# Minibinder mutants against a MazZ domain protein

The target is a dATP/dGTP diphosphohydrolase MazZ domain-containing protein from Actinomycetes.

Target sequence: MSLQDVLAEVAEERARQDAKWGPQNHPDGTGMAYGLSAVPELDVDFAKQRCDAAFARGAGTWEHILYEEFCEAMAEDDPVRLRAELLQTAAVAVHWIEALDRRHASRQLAQQ

Starting binder: MKIEIKLSSPNLIRVLAQFKVKGKEVYLALALKKNSDGTFSVYLPMFIIIEPDGSERIVYLGKVASAKTQEEGMKKVLEVIKKVEEWVKSQ

Structure prediction before any mutation:
Amino acid sequence: MSLQDVLAEVAEERARQDAKWGPQNHPDGTGMAYGLSAVPELDVDFAKQRCDAAFARGAGTWEHILYEEFCEAMAEDDPVRLRAELLQTAAVAVHWIEALDRRHASRQLAQQ
Amino acid sequence: MKIEIKLSSPNLIRVLAQFKVKGKEVYLALALKKNSDGTFSVYLPMFIIIEPDGSERIVYLGKVASAKTQEEGMKKVLEVIKKVEEWVKSQ
């Protein structure tokens, strides 16, 4: 499945969410003032250390990458920076779906 | 041992530590955070041990110390790092 096919499916999911919940407007809940973490910056530090160590030893995973992006978004007080972090987080999730699709297609070809 | 100090704001100092002991790699991220009452809290929410076989072990803690001044707080940050190193060595 191509990048554009995955993005179309994301758009369809967004349409289903709108149908189910209607318009939504929630506070961000991120950064030091609103976050659940006492020190969101430490969550970012932990995630970076973990991800870097894993990739340095050839054991990095999609979970390491996505978790780091999530932590970076959760630590953002500035809405412009938050928007950028959310775009990066979404892009990793999309890329991971593409990787799953490539793996599935490879299994289908091997079975034929 | 590698230690990096990051000054995030007047109320938050982050300290990253990395060391290797008994073939294990250990990564710590600590904070000294100023509370609304003017006291300080030392946080080590979790830290990572990479075992010799490459497996990850995460140790969960939280708030690990308090202090009345920034200087006392930074001393306690360094003490916590040493205590973790000693604990890992004893495993």

All structures and outcomes here are computed predictions, not measurements, and real binding may differ.

## 1. L30A

Binder L30, on strand 3, only grazes target L42. The L30A mutant is classed as affinity-neutral in prediction against the reference, meaning the best design so far, here the starting binder. Alanine grazes L42 too, so the longer side chain seems to add little. The reference is unchanged.

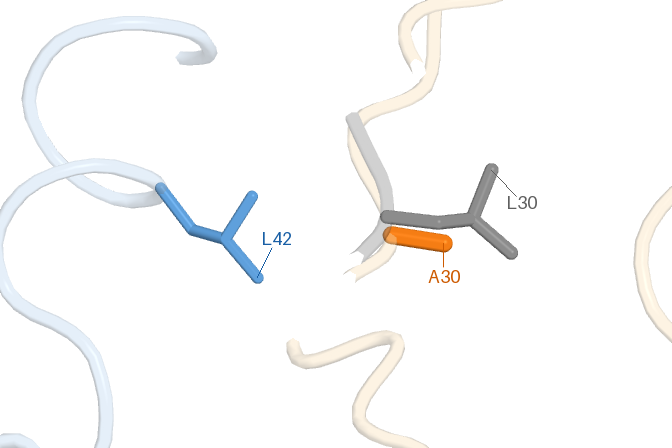
L30A beside target L42, with the old side chain in gray, the new one in orange and target residues in blue. Each close-up shows one of several predicted models, with close polar atoms joined by dashes; the text counts only contacts that most of the models share.

## 2. A29I

Binder A29, on strand 3, lightly touches target L42, D45, F46 and Q49. It would seem that A29I leaves predicted affinity far lower, so alanine stays. The mutant cannot be placed reliably on the target, perhaps because a branched side chain does not fit among these residues.

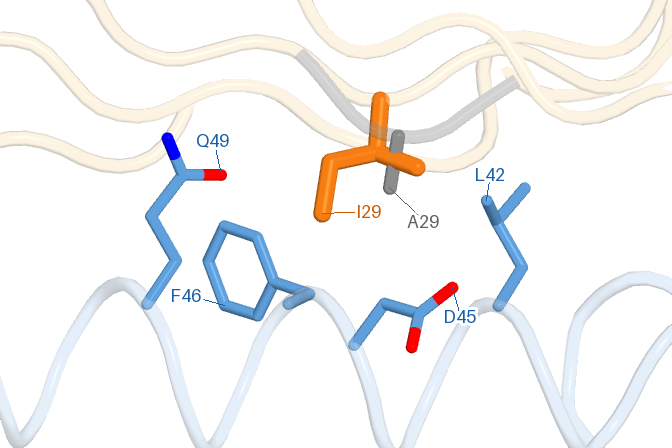
A29I with target L42, D45, F46 and Q49.

## 3. M46Q

Binder M46, on strand 5, rests against target F46. With M46Q in place, the binder is predicted to bind far more tightly, and this mutant becomes the reference. Glutamine keeps the F46 contact and adds a hydrogen bond to target D43. Its amide can donate to a carboxylate, as methionine cannot, which likely explains the gain.

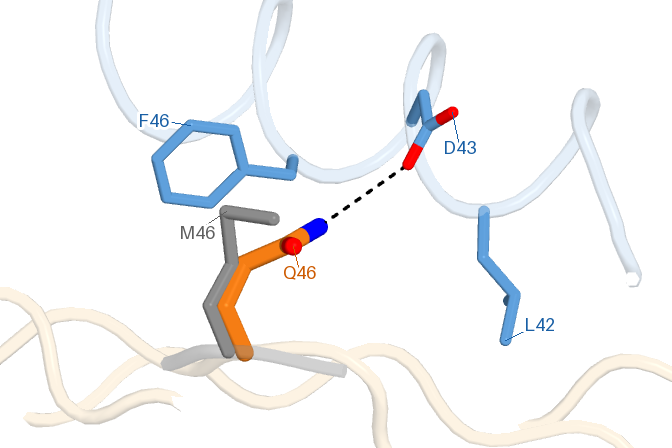
M46Q with target L42, D43 and F46.

## 4. V80T

V80T alters a residue on binder helix 1 that has no lasting contact with the target. The predicted outcome for binding is essentially no change, and the reference stands. Threonine makes no steady contact either, consistent with a position outside the interface.

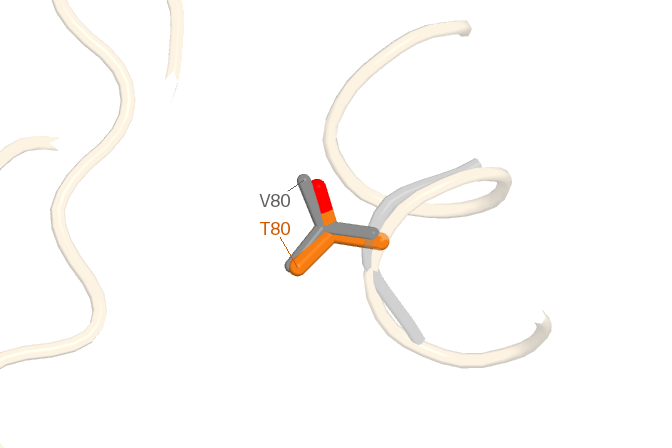
V80T, with no target residue near enough to draw.

## 5. L16D+Q46V

Binder L16, on strand 2, lies against target D45, while binder Q46 engages target D43 and F46. Relative to the reference, L16D+Q46V is expected to bind far worse, and both mutations are dropped. No reliable complex emerges. Aspartate may repel D45, and valine cannot hydrogen-bond to D43 through its side chain, but the two effects cannot be separated.

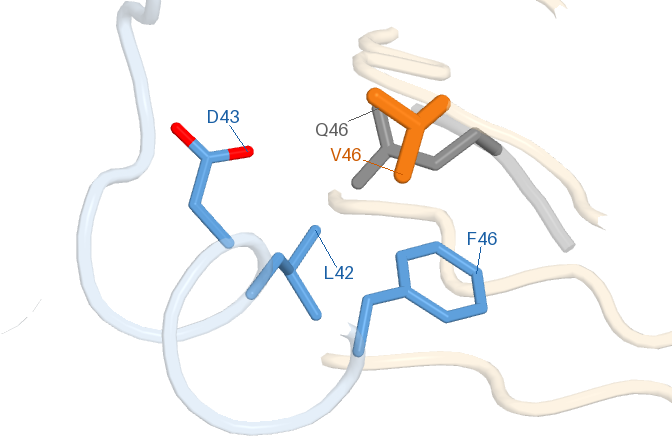
Q46V with target L42, D43 and F46.

## 6. Y43W

Binder Y43, on strand 4, covers A38 and V39 in a target loop. Prediction classes the Y43W mutant as affinity-enhancing, and it becomes the reference. Tryptophan keeps both contacts, and binder L12 gains one with target E41. The larger ring plausibly covers this nonpolar patch more fully.

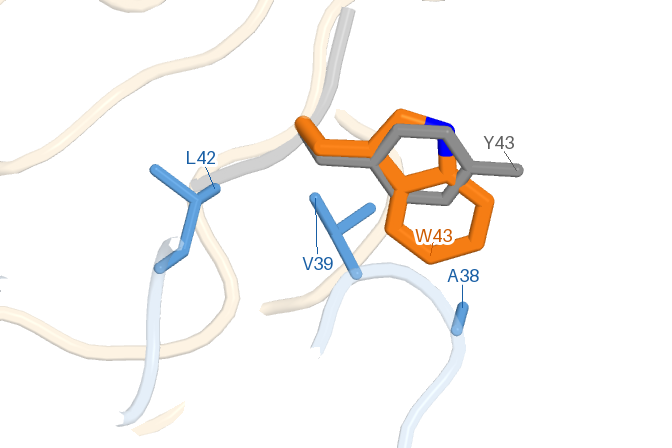
Y43W with target A38, V39 and L42.

## 7. R14K

Binder R14, on strand 2, forms a salt bridge with target D45. R14K appears to leave computed affinity lower, so arginine stays. Lysine retains the bridge and also packs against D45, so the contacts do not explain the decline. Arginine's broader charged group may pair better with the carboxylate.

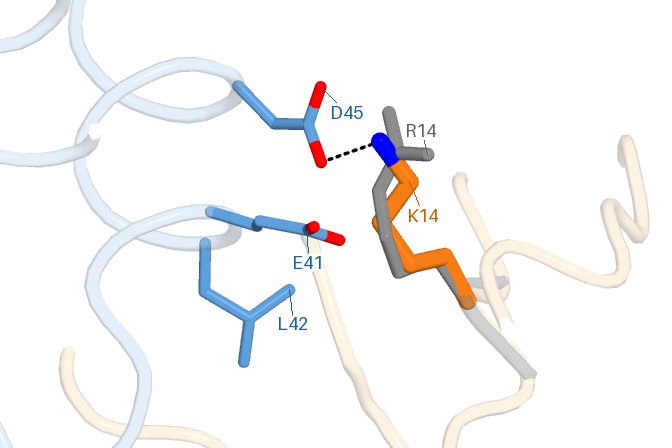
R14K with target E41, L42 and D45.

## 8. L28Q

Binder L28, on strand 3, hydrogen-bonds to target Q49 through its backbone. Once it carries L28Q, the binder is modelled as binding more loosely, and leucine is retained. The backbone bond survives, and binder R14 and I48 gain packing contacts. However, the hydrogen bonds from binder Q46 to target D43 and from binder E56 to target H64 disappear, suggesting a costly shift in how the sheet sits.

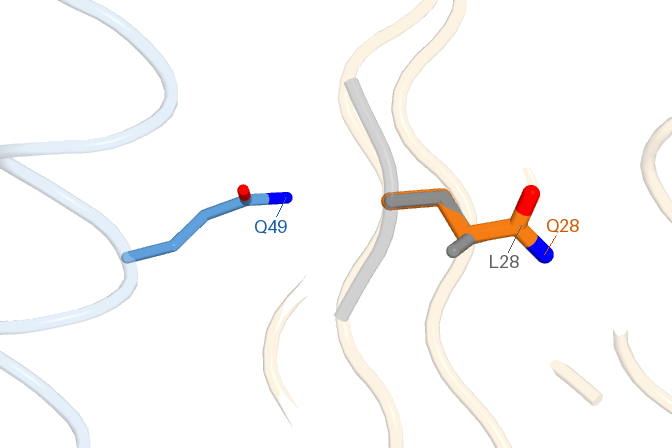
L28Q with target Q49.

## 9. W43V+G54E

Binder W43 covers target A38 and V39, and the backbone of binder G54, on strand 6, hydrogen-bonds to target R57. The binder receives W43V+G54E. The predicted outcome for binding is a decline, and neither mutation is kept.

Glutamate preserves the backbone bond and adds packing and a salt bridge with R57, while valine only skims target V39 and L42. Some contacts form elsewhere, including a hydrogen bond from binder S8 to target E41, but those to target D43 and H64 are lost. Removing the ring may outweigh the new bridge, though neither mutation is tested alone.

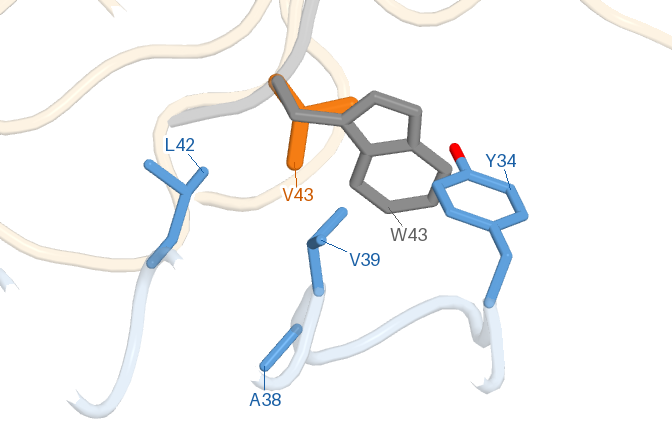
W43V with target Y34, A38, V39 and L42.

## 10. A29D

Binder A29 sits just within reach of target L42, D45, F46 and Q49. Compared with the reference, A29D is predicted to bind far worse and is set aside. No dependable bound arrangement is found. Crowding is a likely cause, possibly compounded by a negative charge beside D45.

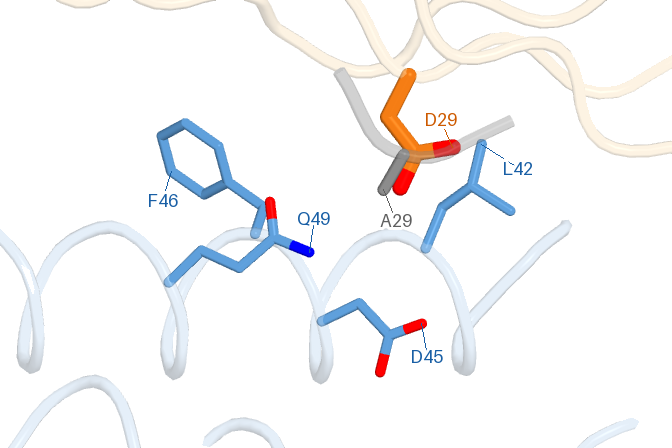
A29D with target L42, D45, F46 and Q49.

## 11. P45I

Binder P45, in a loop, packs against target L42. The P45I mutant is classed as strongly affinity-reducing in prediction, so proline stays. The complex is too uncertain to assign contacts. Proline's rigid ring may shape the loop that positions binder W43 and Q46.

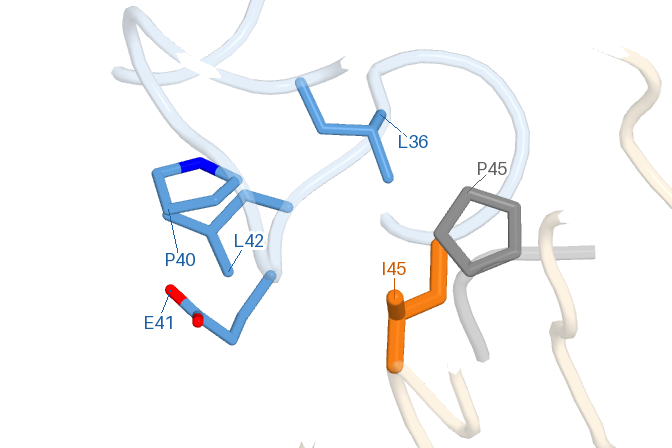
P45I with target L36, P40, E41 and L42.

## 12. A29N

A29N puts an amide where the binder's alanine brushes target L42, D45, F46 and Q49. It would seem to leave modelled affinity lower and is not kept. Asparagine presses against D45, while binder L16 loses its contact there and binder L28 loses its backbone bond to Q49. The added bulk probably holds the surfaces apart.

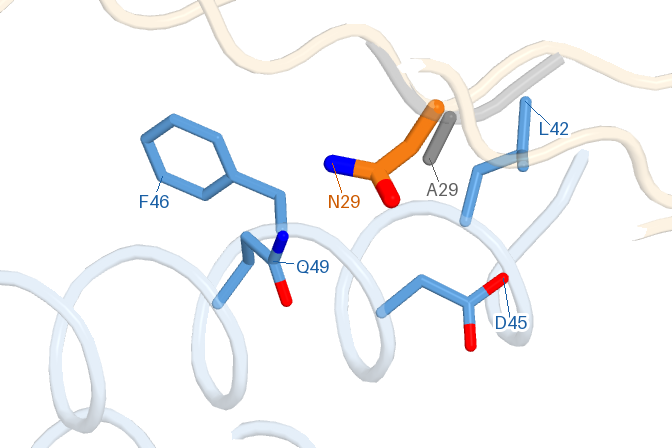
A29N with target L42, D45, F46 and Q49.

## 13. I50D

Binder I50, on strand 5, lies against target R57. With I50D introduced, the binder is expected to bind far more loosely, and isoleucine stays. Aspartate forms a salt bridge with R57, and binder I48 gains packing, but binder G54 and Q46 lose their hydrogen bonds to target R57 and D43, respectively. The charge pair apparently cannot replace nonpolar support for the arginine and the lost bonds.

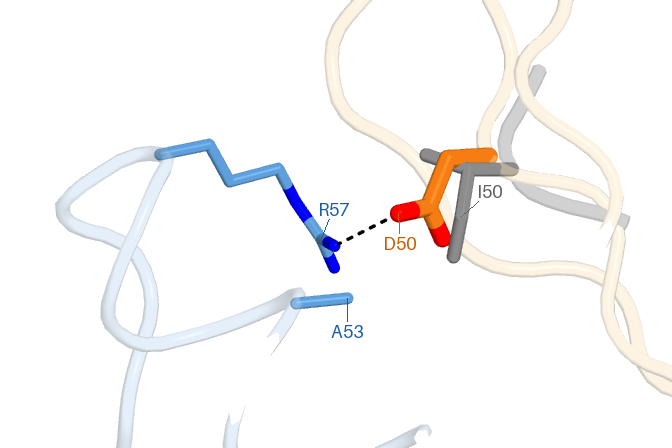
I50D with target A53 and R57.

## 14. A31G+I48L

Binder A31, on strand 3, contacts target L42, and binder I48, on strand 5, contacts target R50. The mutations A31G+I48L are made together. The predicted outcome for binding is an improvement, and both enter the reference. Glycine has only a faint contact with L42, while leucine still meets R50. The contacts offer no clear explanation; the sheet may settle better, but neither mutation can be credited alone.

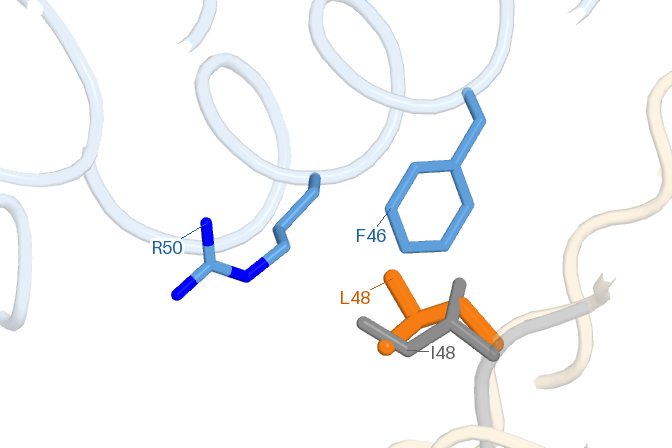
I48L with target F46 and R50.

## 15. E56Y

Binder E56, on strand 6, packs against target R50, forms salt bridges with R50 and R57, and hydrogen-bonds to target H64. Relative to the reference, E56Y is predicted to bind worse, so glutamate stays. Tyrosine keeps only a glancing contact with R50, presumably because a neutral ring suits this basic patch poorly.

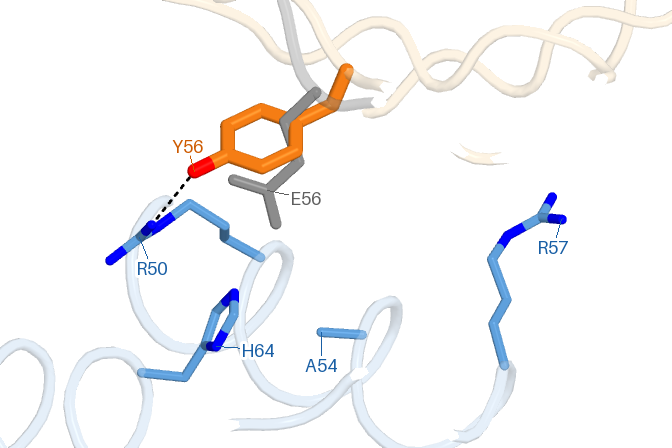
E56Y with target R50, A54, R57 and H64.

## 16. K33Y

Binder K33, on strand 3, hydrogen-bonds to the backbone of target A38. Prediction classes the K33Y mutant as affinity-neutral, and the reference keeps lysine. Tyrosine trades the bond for packing against target M32, seemingly an even exchange.

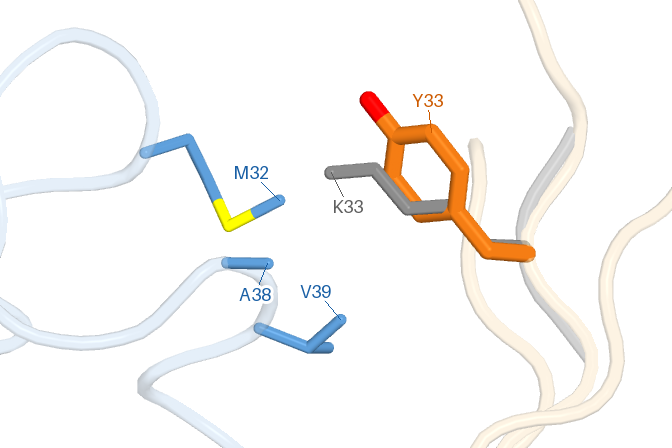
K33Y with target M32, A38 and V39.

## What the predictions favor

The best design overall is A31G+Y43W+M46Q+I48L. It has a confidently modelled interface and is predicted to bind far better than the starting binder.

Final binder: MKIEIKLSSPNLIRVLAQFKVKGKEVYLALGLKKNSDGTFSVWLPQFLIIEPDGSERIVYLGKVASAKTQEEGMKKVLEVIKKVEEWVKSQ

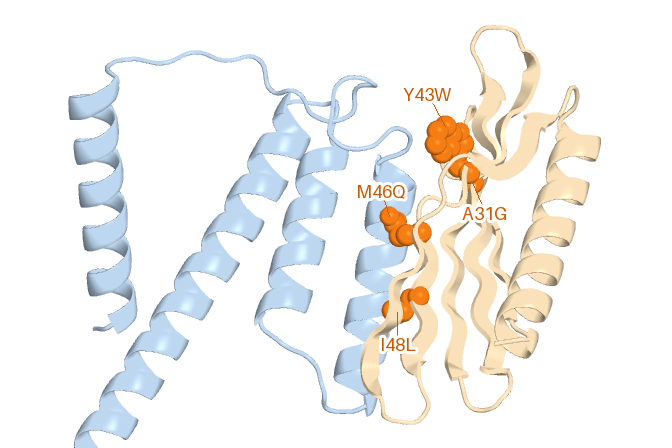
The final complex, with the target in pale blue, the binder in pale orange and side chains that differ from the start as orange spheres.

Around the target's nonpolar A38, V39 and L42, the predictions favor a large aromatic at binder position 43, with tryptophan ahead of tyrosine, and proline at 45. The acidic target residues D43 and D45 are best met by the hydrogen-bond donor Q46 and by R14 on the binder. The target's R50, R57 and H64 patch favors the negative charge of binder E56, alongside aliphatic side chains at 48 and 50. Binder L48 is supported only in combination with G31.

Binder position 29 is best kept small, as isoleucine, aspartate and asparagine all lower predicted affinity. The predictions also argue against glutamine at binder position 28, although its contact runs through the backbone, and against trading the packing at 50 for a salt bridge. Binder positions 30, 33 and 80 tolerate the one substitution tried at each.